The target is major sperm protein from Trichuris.

Target sequence: MAAQDEVKTQPDKRFSFNAPYSKDQVYAIRLTDDGPKPVMWTIQSTAPDRIKFSAENGYLPPTESTNVTVTLNPFEFKDGLNDRFNIEWINVPDDGPKAFDMEYMQKCDVIKKKVITIHYNL

Starting nanobody, numbered sequentially along the chain: QVQLVESGGGLVQPGGSLRLSCAASGITLSGNTVGWYRQAPGKQRELVARSPDPSFIIYADSVKGRFTISRDNDKSTVYLQMNSLKPEDTAVYYCNIVRWIDGGTTGISSWGQGTQVTVSS

Predicted complex (target, then binder):
């Protein structure tokens, strides 16, 4: 059975940051709507105090992509971190909203998700 | 059938505390996302706290340091401890649980009917 993951990401499964952790680091994650319907999406991390996104939500028509800038603020690195991004989305029907709408997304009964693990290179 | 019932709302003076409870039936909490949202009159519903699991908690900036989400899997209950309450915290508070199926890639969202919190002197 084929995967039902309408939102593809680059990187796909693992997102890396690099030592030292004493200054801001700026990267991106690319989201692509690879399904037949538009999506409304959100992105969150386990470390919102130090990981910031240029957009925490958006709307993607089919076949379109967006780059979300990921900024890691300085922090004191400790072993054993188990951080990740959660990307969630809903498929938007043809007669649905044409832009991101949080209330609409919250009212949807069915939500999809993808988890990307964070690796802190030493 | 999933049912979520909030309780613990009420009238409280500024600086006071309340603890909201959300009793869930027909659903387990372990492995599922829990959250609290609120809606003030004339405003859109907004996130207060969301927890995909006990180690993954997101708070709205306006409540960080004052509110704490938690859960008791054995009692199927989600909590929101609200301290240092302010008039701008006045809203109907809603419990939300997302049950993850299909190996964790598809979620089914359920909402409670809400509990009113009013902060005024």

Every structure and binding effect described here comes from computer predictions of the complex, not from measurement.

What does Trp100Arg do in the binder's CDR3 loop, where the tryptophan rests against target residues Ile111, Lys112 and Lys113? This first trial gives a large predicted loss, and the starting design remains the current lead. The variant cannot be placed reliably on the target, so its contacts are unknown. A likely problem is that a broad ring, suited to isoleucine and the greasy stems of lysines, gives way to a positive charge beside two others.

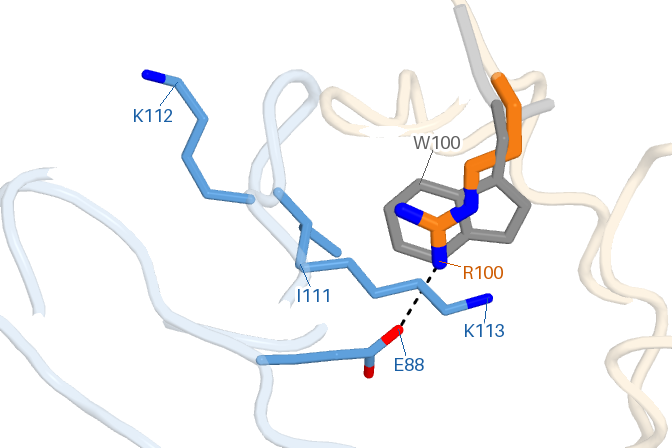
Trp100Arg near target Glu88, Ile111, Lys112 and Lys113, with the old side chain in gray, the new one in orange and target residues in blue. Dashes in these pictures mark polar contacts in a single prediction; some don't hold up in repeat predictions, and the text doesn't count them.

How does Ile108Thr + Ser109Gly fare, further along CDR3? Binder Ile108 only grazes target Asp109 and Val110, while Ser109 sits against Asp109 and shares a backbone hydrogen bond with it. The pair is computed to be strongly unfavorable and is dropped. No trustworthy binding arrangement emerges. Glycine may loosen the paired backbone, or threonine may remove useful hydrophobic bulk, but the trial cannot separate the two.

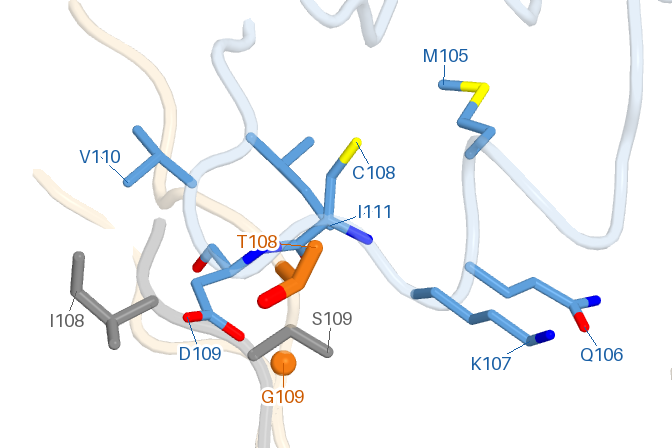
Ile108Thr + Ser109Gly, laid onto the earlier design's pose, beside target residues Met105 through Ile111.

What about Gly107Phe, at a CDR3 glycine whose backbone hydrogen-bonds to that of target Ile111? It is predicted to destabilize the complex severely, and the glycine stays. The variant's position is too uncertain to read contacts from. Where two backbones run this close together, there may be no room for a ring, or the loop may need a shape that glycine adopts most easily.

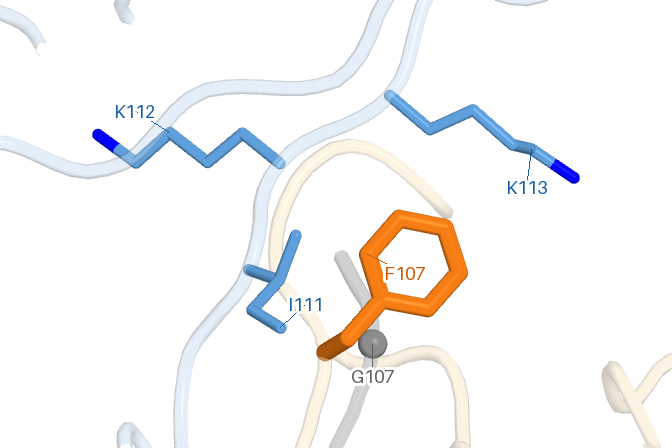
Gly107Phe with target Ile111, Lys112 and Lys113.

Next door in CDR3, Thr106 lies against target Lys112 and hydrogen-bonds to it, so what follows from Thr106Gln? The result is a predicted loss, and the replacement is set aside. Glutamine can also form hydrogen bonds, but it is longer and more flexible, and may hold its polar end in a less useful place. Without a dependable model of this complex, that remains a guess.

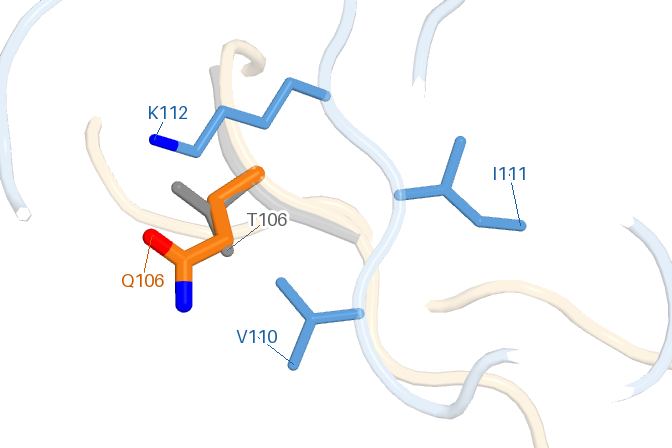
Thr106Gln with target Val110, Ile111 and Lys112.

And how does Thr106Ala do at the same contact with target Lys112? It is predicted to impair binding greatly, so the starting design is still the current lead. Again the binder finds no well-defined placement. Alanine has neither a polar group nor much surface to offer the lysine, which could explain why it fares worse than glutamine.

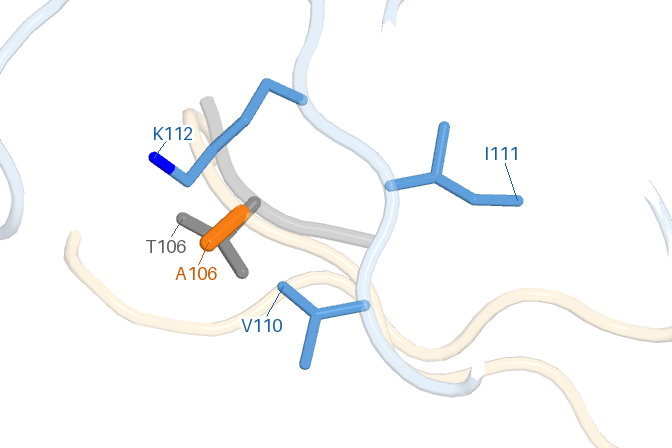
Thr106Ala with target Val110, Ile111 and Lys112.

What comes of Val98Ile, at a CDR3 valine that only just reaches target Ile111? This trial is computed to be favorable, and the variant becomes the current lead. Ile98 now packs against Ile111, although elsewhere binder Phe56 loses its contact with target Arg84. The extra carbon probably closes a small gap between two hydrophobic side chains while preserving valine's branched shape.

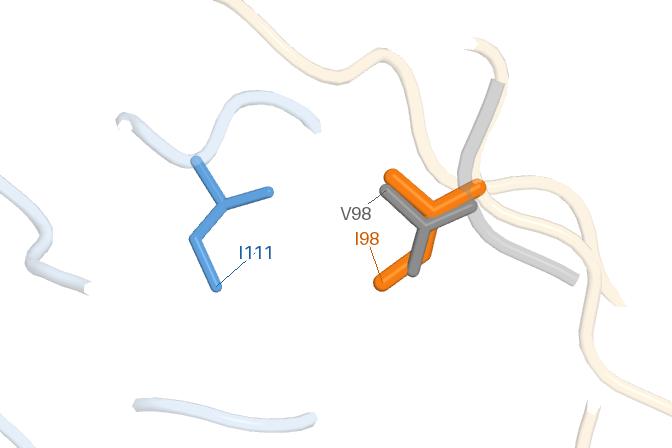
Val98Ile beside target Ile111.

How does the current lead respond to Thr105Ala + Gly107Trp? Both CDR3 residues make backbone-to-backbone hydrogen bonds, Thr105 with target Lys113 and Gly107 with target Ile111. A large predicted loss follows, and neither replacement is kept. The complex is too uncertain to show new contacts. The result echoes the earlier phenylalanine at position 107, suggesting that bulky rings fit poorly there, though the alanine may contribute too.

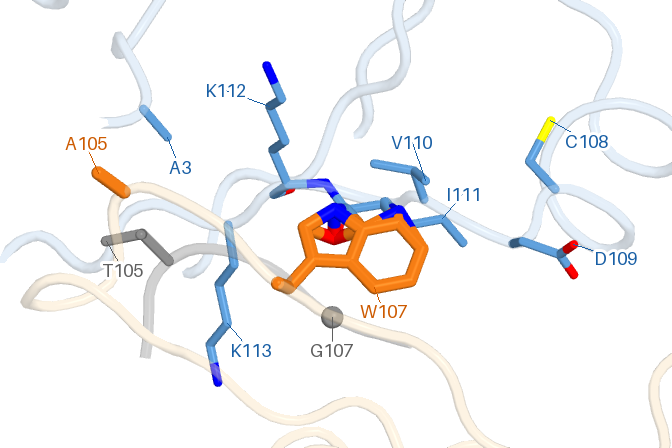
Thr105Ala + Gly107Trp with target Ala3 and the stretch from Cys108 to Lys113.

Over in CDR2, what is the effect of Pro52Asn, where the proline brushes target Asn86? It is predicted to improve binding and joins Ile98 in the current lead. Asn52 itself makes only glancing contact with target Asn86 and Glu88, but nearby binder Ser55 gains a hydrogen bond to target Arg84. The benefit may be indirect, with the loop settling differently once proline's rigid ring is gone.

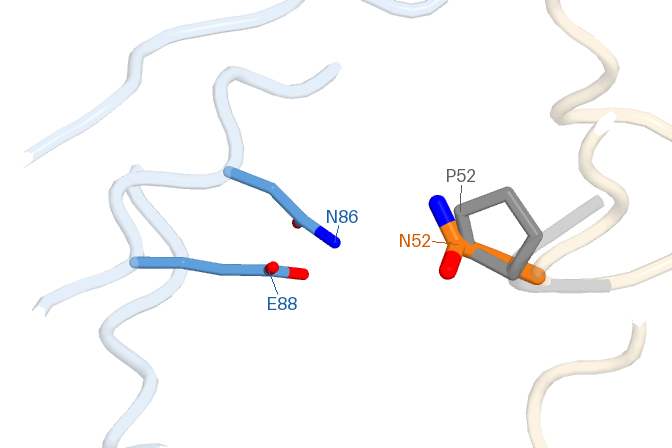
Pro52Asn with target Asn86 and Glu88.

What happens with Thr105Asp + Ser109Arg in CDR3? Thr105 pairs its backbone with target Lys113, and Ser109 both touches target Asp109 and pairs with its backbone. Together the replacements are predicted to stabilize the complex, and both are carried forward.

The two backbone bonds survive. Asp105 now also lies against Lys113 and forms a salt bridge with it, while Arg109 touches target Gln106 and Asp109 and hydrogen-bonds to the Gln106 backbone. Elsewhere in the binder, the Gly104 backbone bonds to Lys113, Phe56 regains target Arg84, and Thr106 loses its hydrogen bond to target Lys112. Each new charge sits by an opposite one on the target, which plausibly helps, but neither replacement can be credited alone.

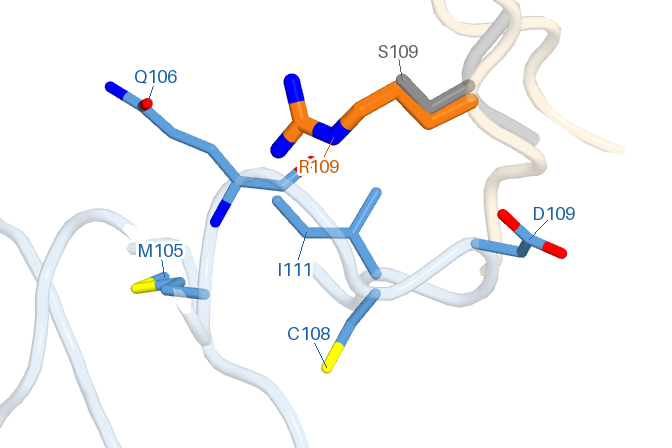
Ser109Arg with target Met105, Gln106, Cys108, Asp109 and Ile111.

Arg50 in the binder's CDR2 forms a salt bridge with target Glu88, so how does Arg50His turn out? It is computed to be highly unfavorable, and arginine is retained. His50 hydrogen-bonds to target Asn86 instead, and binder Asp53 and Ser55 both lose their links to target Arg84. Binder Phe56 trades target Ser45 for Val115, and framework Arg45 picks up target Gln106. Histidine, shorter and mostly uncharged, probably cannot stand in for a salt bridge that helps position the whole loop.

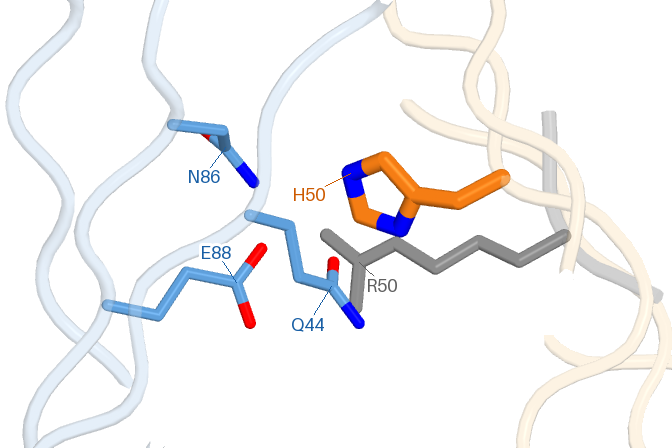
Arg50His with target Gln44, Asn86 and Glu88.

Where does Asp53Leu + Ile98Leu take the design? Asp53 in CDR2 has a salt bridge to target Arg84, and Ile98 in CDR3 leans on target Ile111. The predicted loss is large, leaving the current lead as it is. Leu98 still meets Ile111, as binder Arg109 now does, but Leu53 finds no lasting partner. Also gone are the binder's hydrogen bonds from Ser55 to Arg84 and Gly104 to Lys113, and a salt bridge from framework Lys64 to target Asp49. Removing the charge at position 53 seems the likelier cause, although it is not tested alone.

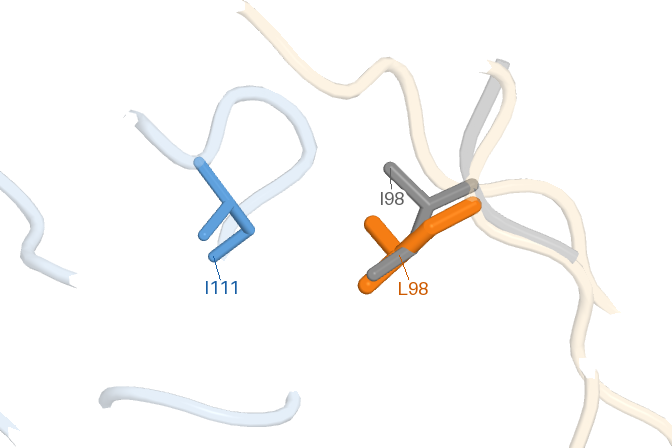
Ile98Leu beside target Ile111.

What does Gly104Tyr bring, at a CDR3 glycine whose backbone hydrogen-bonds to target Lys113? It is predicted to impair binding and goes no further. Tyr104 merely skims Lys113, the hydrogen bond disappears, and binder Asp105 no longer packs against that lysine. The binder's Phe56 and Lys64 also lose target Arg84 and Asp49, respectively. New hydrogen bonds from binder Gln44 to target Glu103 and from Arg109 to the target's Cys108 backbone apparently do not compensate. Glycine may let the loop turn closely around Lys113.

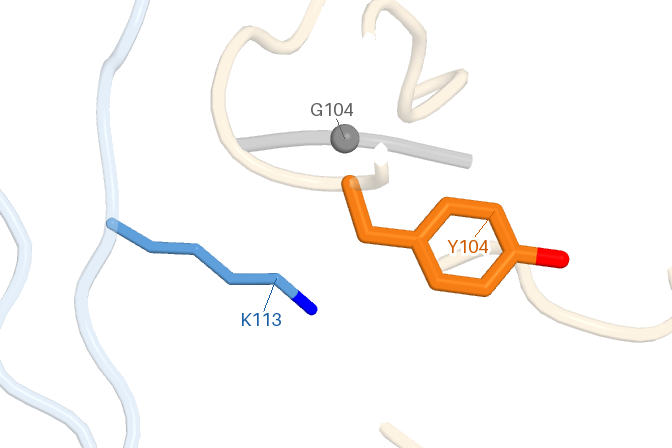
Gly104Tyr beside target Lys113.

Back in CDR2, how does Asn52Leu fare, given the asparagine's faint contact with target Asn86 and Glu88? The trial yields a predicted gain, and Leu52 enters the current lead. It sits against Asn86, while binder Arg50 adds a hydrogen bond to target Gln44 and Arg109 adds one to the backbone of target Cys108. Leucine seems to fill space that neither proline nor asparagine fills well. Even a polar target residue can offer a surface for a hydrophobic neighbor.

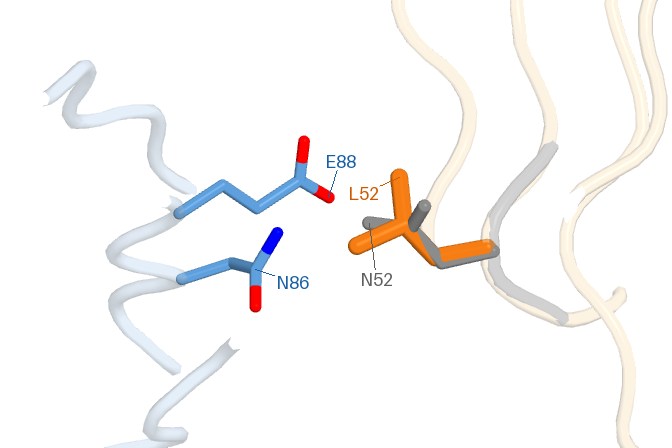
Asn52Leu with target Asn86 and Glu88.

What is the result of Arg50Glu + Thr106Ser? In CDR2, Arg50 now engages target Gln44 and Glu88, while Thr106 in CDR3 rests on target Lys112. The combination is predicted to destabilize the complex greatly and is discarded. Ser106 keeps the contact with Lys112, but Glu50 puts a negative charge close to Glu88. Binder Asp105 also loses its salt bridge and packing with target Lys113, and Arg109 its bond to target Cys108. Turning attraction into repulsion is the probable cause, in line with the histidine trial, though serine may share the blame.

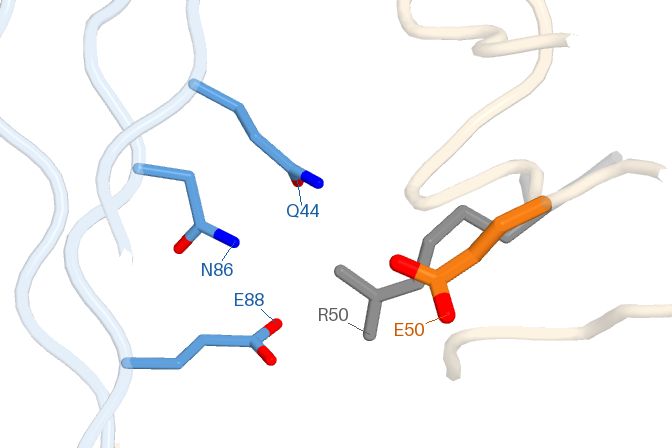
Arg50Glu with target Gln44, Asn86 and Glu88.

How about Ser55Gln, at the CDR2 serine that hydrogen-bonds to target Arg84? Predicted binding is essentially unchanged, so the current lead keeps its serine. Gln55 hydrogen-bonds to target Asn82 instead, apparently exchanging one polar contact for another of similar worth.

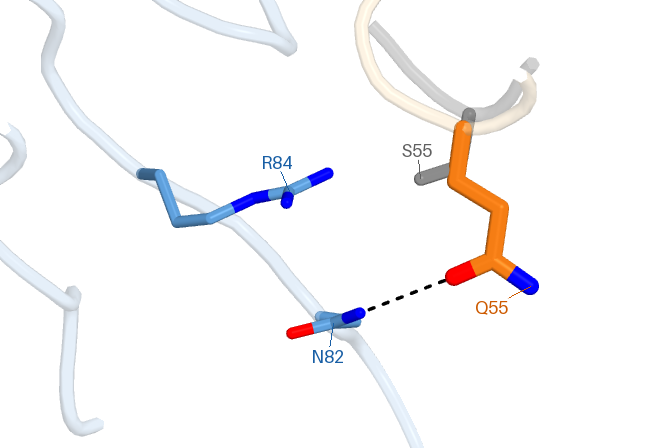
Ser55Gln with target Asn82 and Arg84.

What do the paired replacements Asp53Leu + Asp105Asn do? Asp53 in CDR2 forms a salt bridge with target Arg84, and Asp105 in CDR3 holds target Lys113 through a salt bridge, packing and a backbone bond. The change is computed to be very unfavorable, and both aspartates stay. Leu53 hardly reaches Arg84, binder Phe56 slips off that arginine, and Asn105 retains only the backbone bond. Losing two charge pairs at once likely explains the size of the effect, but their shares are unknown.

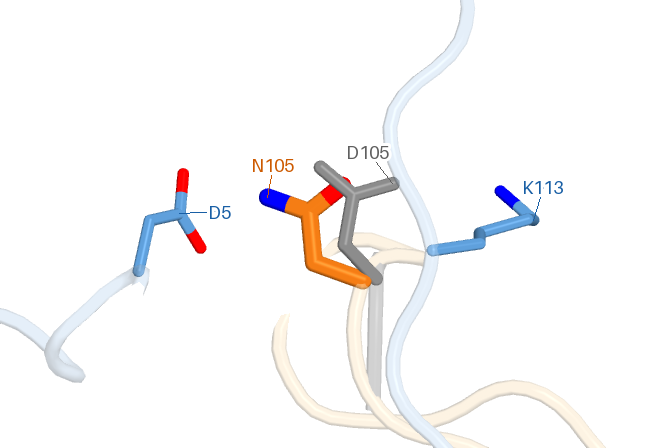
Asp105Asn with target Asp5 and Lys113.

And what does Ser55Arg make of the CDR2 serine's hydrogen bond to target Arg84? The outcome is a predicted loss, and serine remains. Arg55 has no persistent contact with the target. Serine and glutamine each find a hydrogen-bond partner here, whereas arginine may be pushed away by the like charge of Arg84.

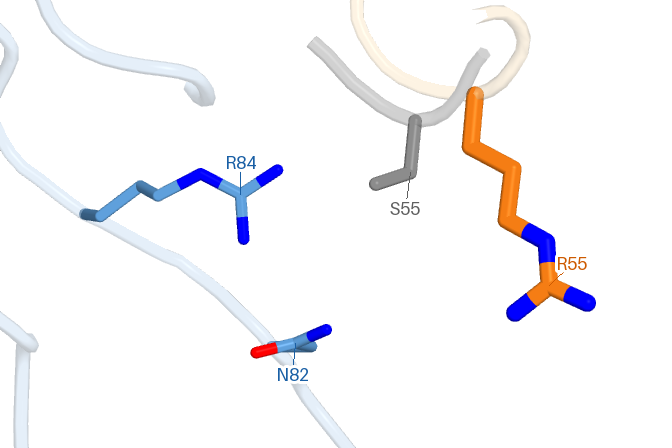
Ser55Arg with target Asn82 and Arg84.

The best design overall carries Pro52Leu + Val98Ile + Thr105Asp + Ser109Arg, with position 52 reached by way of asparagine. It shows a large predicted gain over the starting nanobody, and its interface is modelled with confidence.

Final sequence: QVQLVESGGGLVQPGGSLRLSCAASGITLSGNTVGWYRQAPGKQRELVARSLDPSFIIYADSVKGRFTISRDNDKSTVYLQMNSLKPEDTAVYYCNIIRWIDGGDTGIRSWGQGTQVTVSS

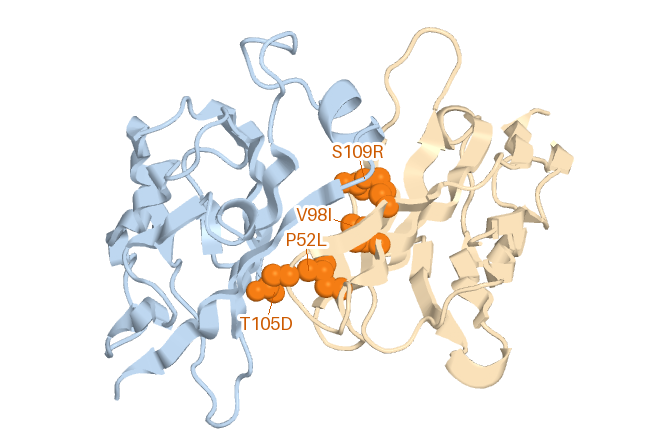
The whole final complex, with the target in pale blue, the binder in pale orange and the side chains that differ from the start as orange spheres.

For this target, the predictions favor a CDR3 that runs along the stretch from Asp109 to Lys113, pairing backbones through binder positions 105, 107 and 109. Around that pairing they favor hydrophobic cover for target Ile111 from Ile98 and Trp100, and threonine at 106 against target Lys112. Aspartate at 105 and arginine at 109 are favored as a pair, facing target Lys113 and the Gln106 to Asp109 region.

In CDR2, they favor matched charges, with Arg50 opposite target Glu88 and Asp53 opposite target Arg84. Leu52 packs against target Asn86, and position 55 suits a neutral hydrogen-bonding residue such as serine or glutamine. Binder Phe56 and Ile58, along with framework Tyr37, Lys64 and Trp111, also contact the target in the final model, though no trial varies them.

The predictions argue against aromatic rings in place of binder Gly104 or Gly107, alanine or glutamine at 106, and removal of the salt bridges. They also disfavor bringing like charges together, whether arginine at binder position 55 or 100 or, probably, glutamate at 50.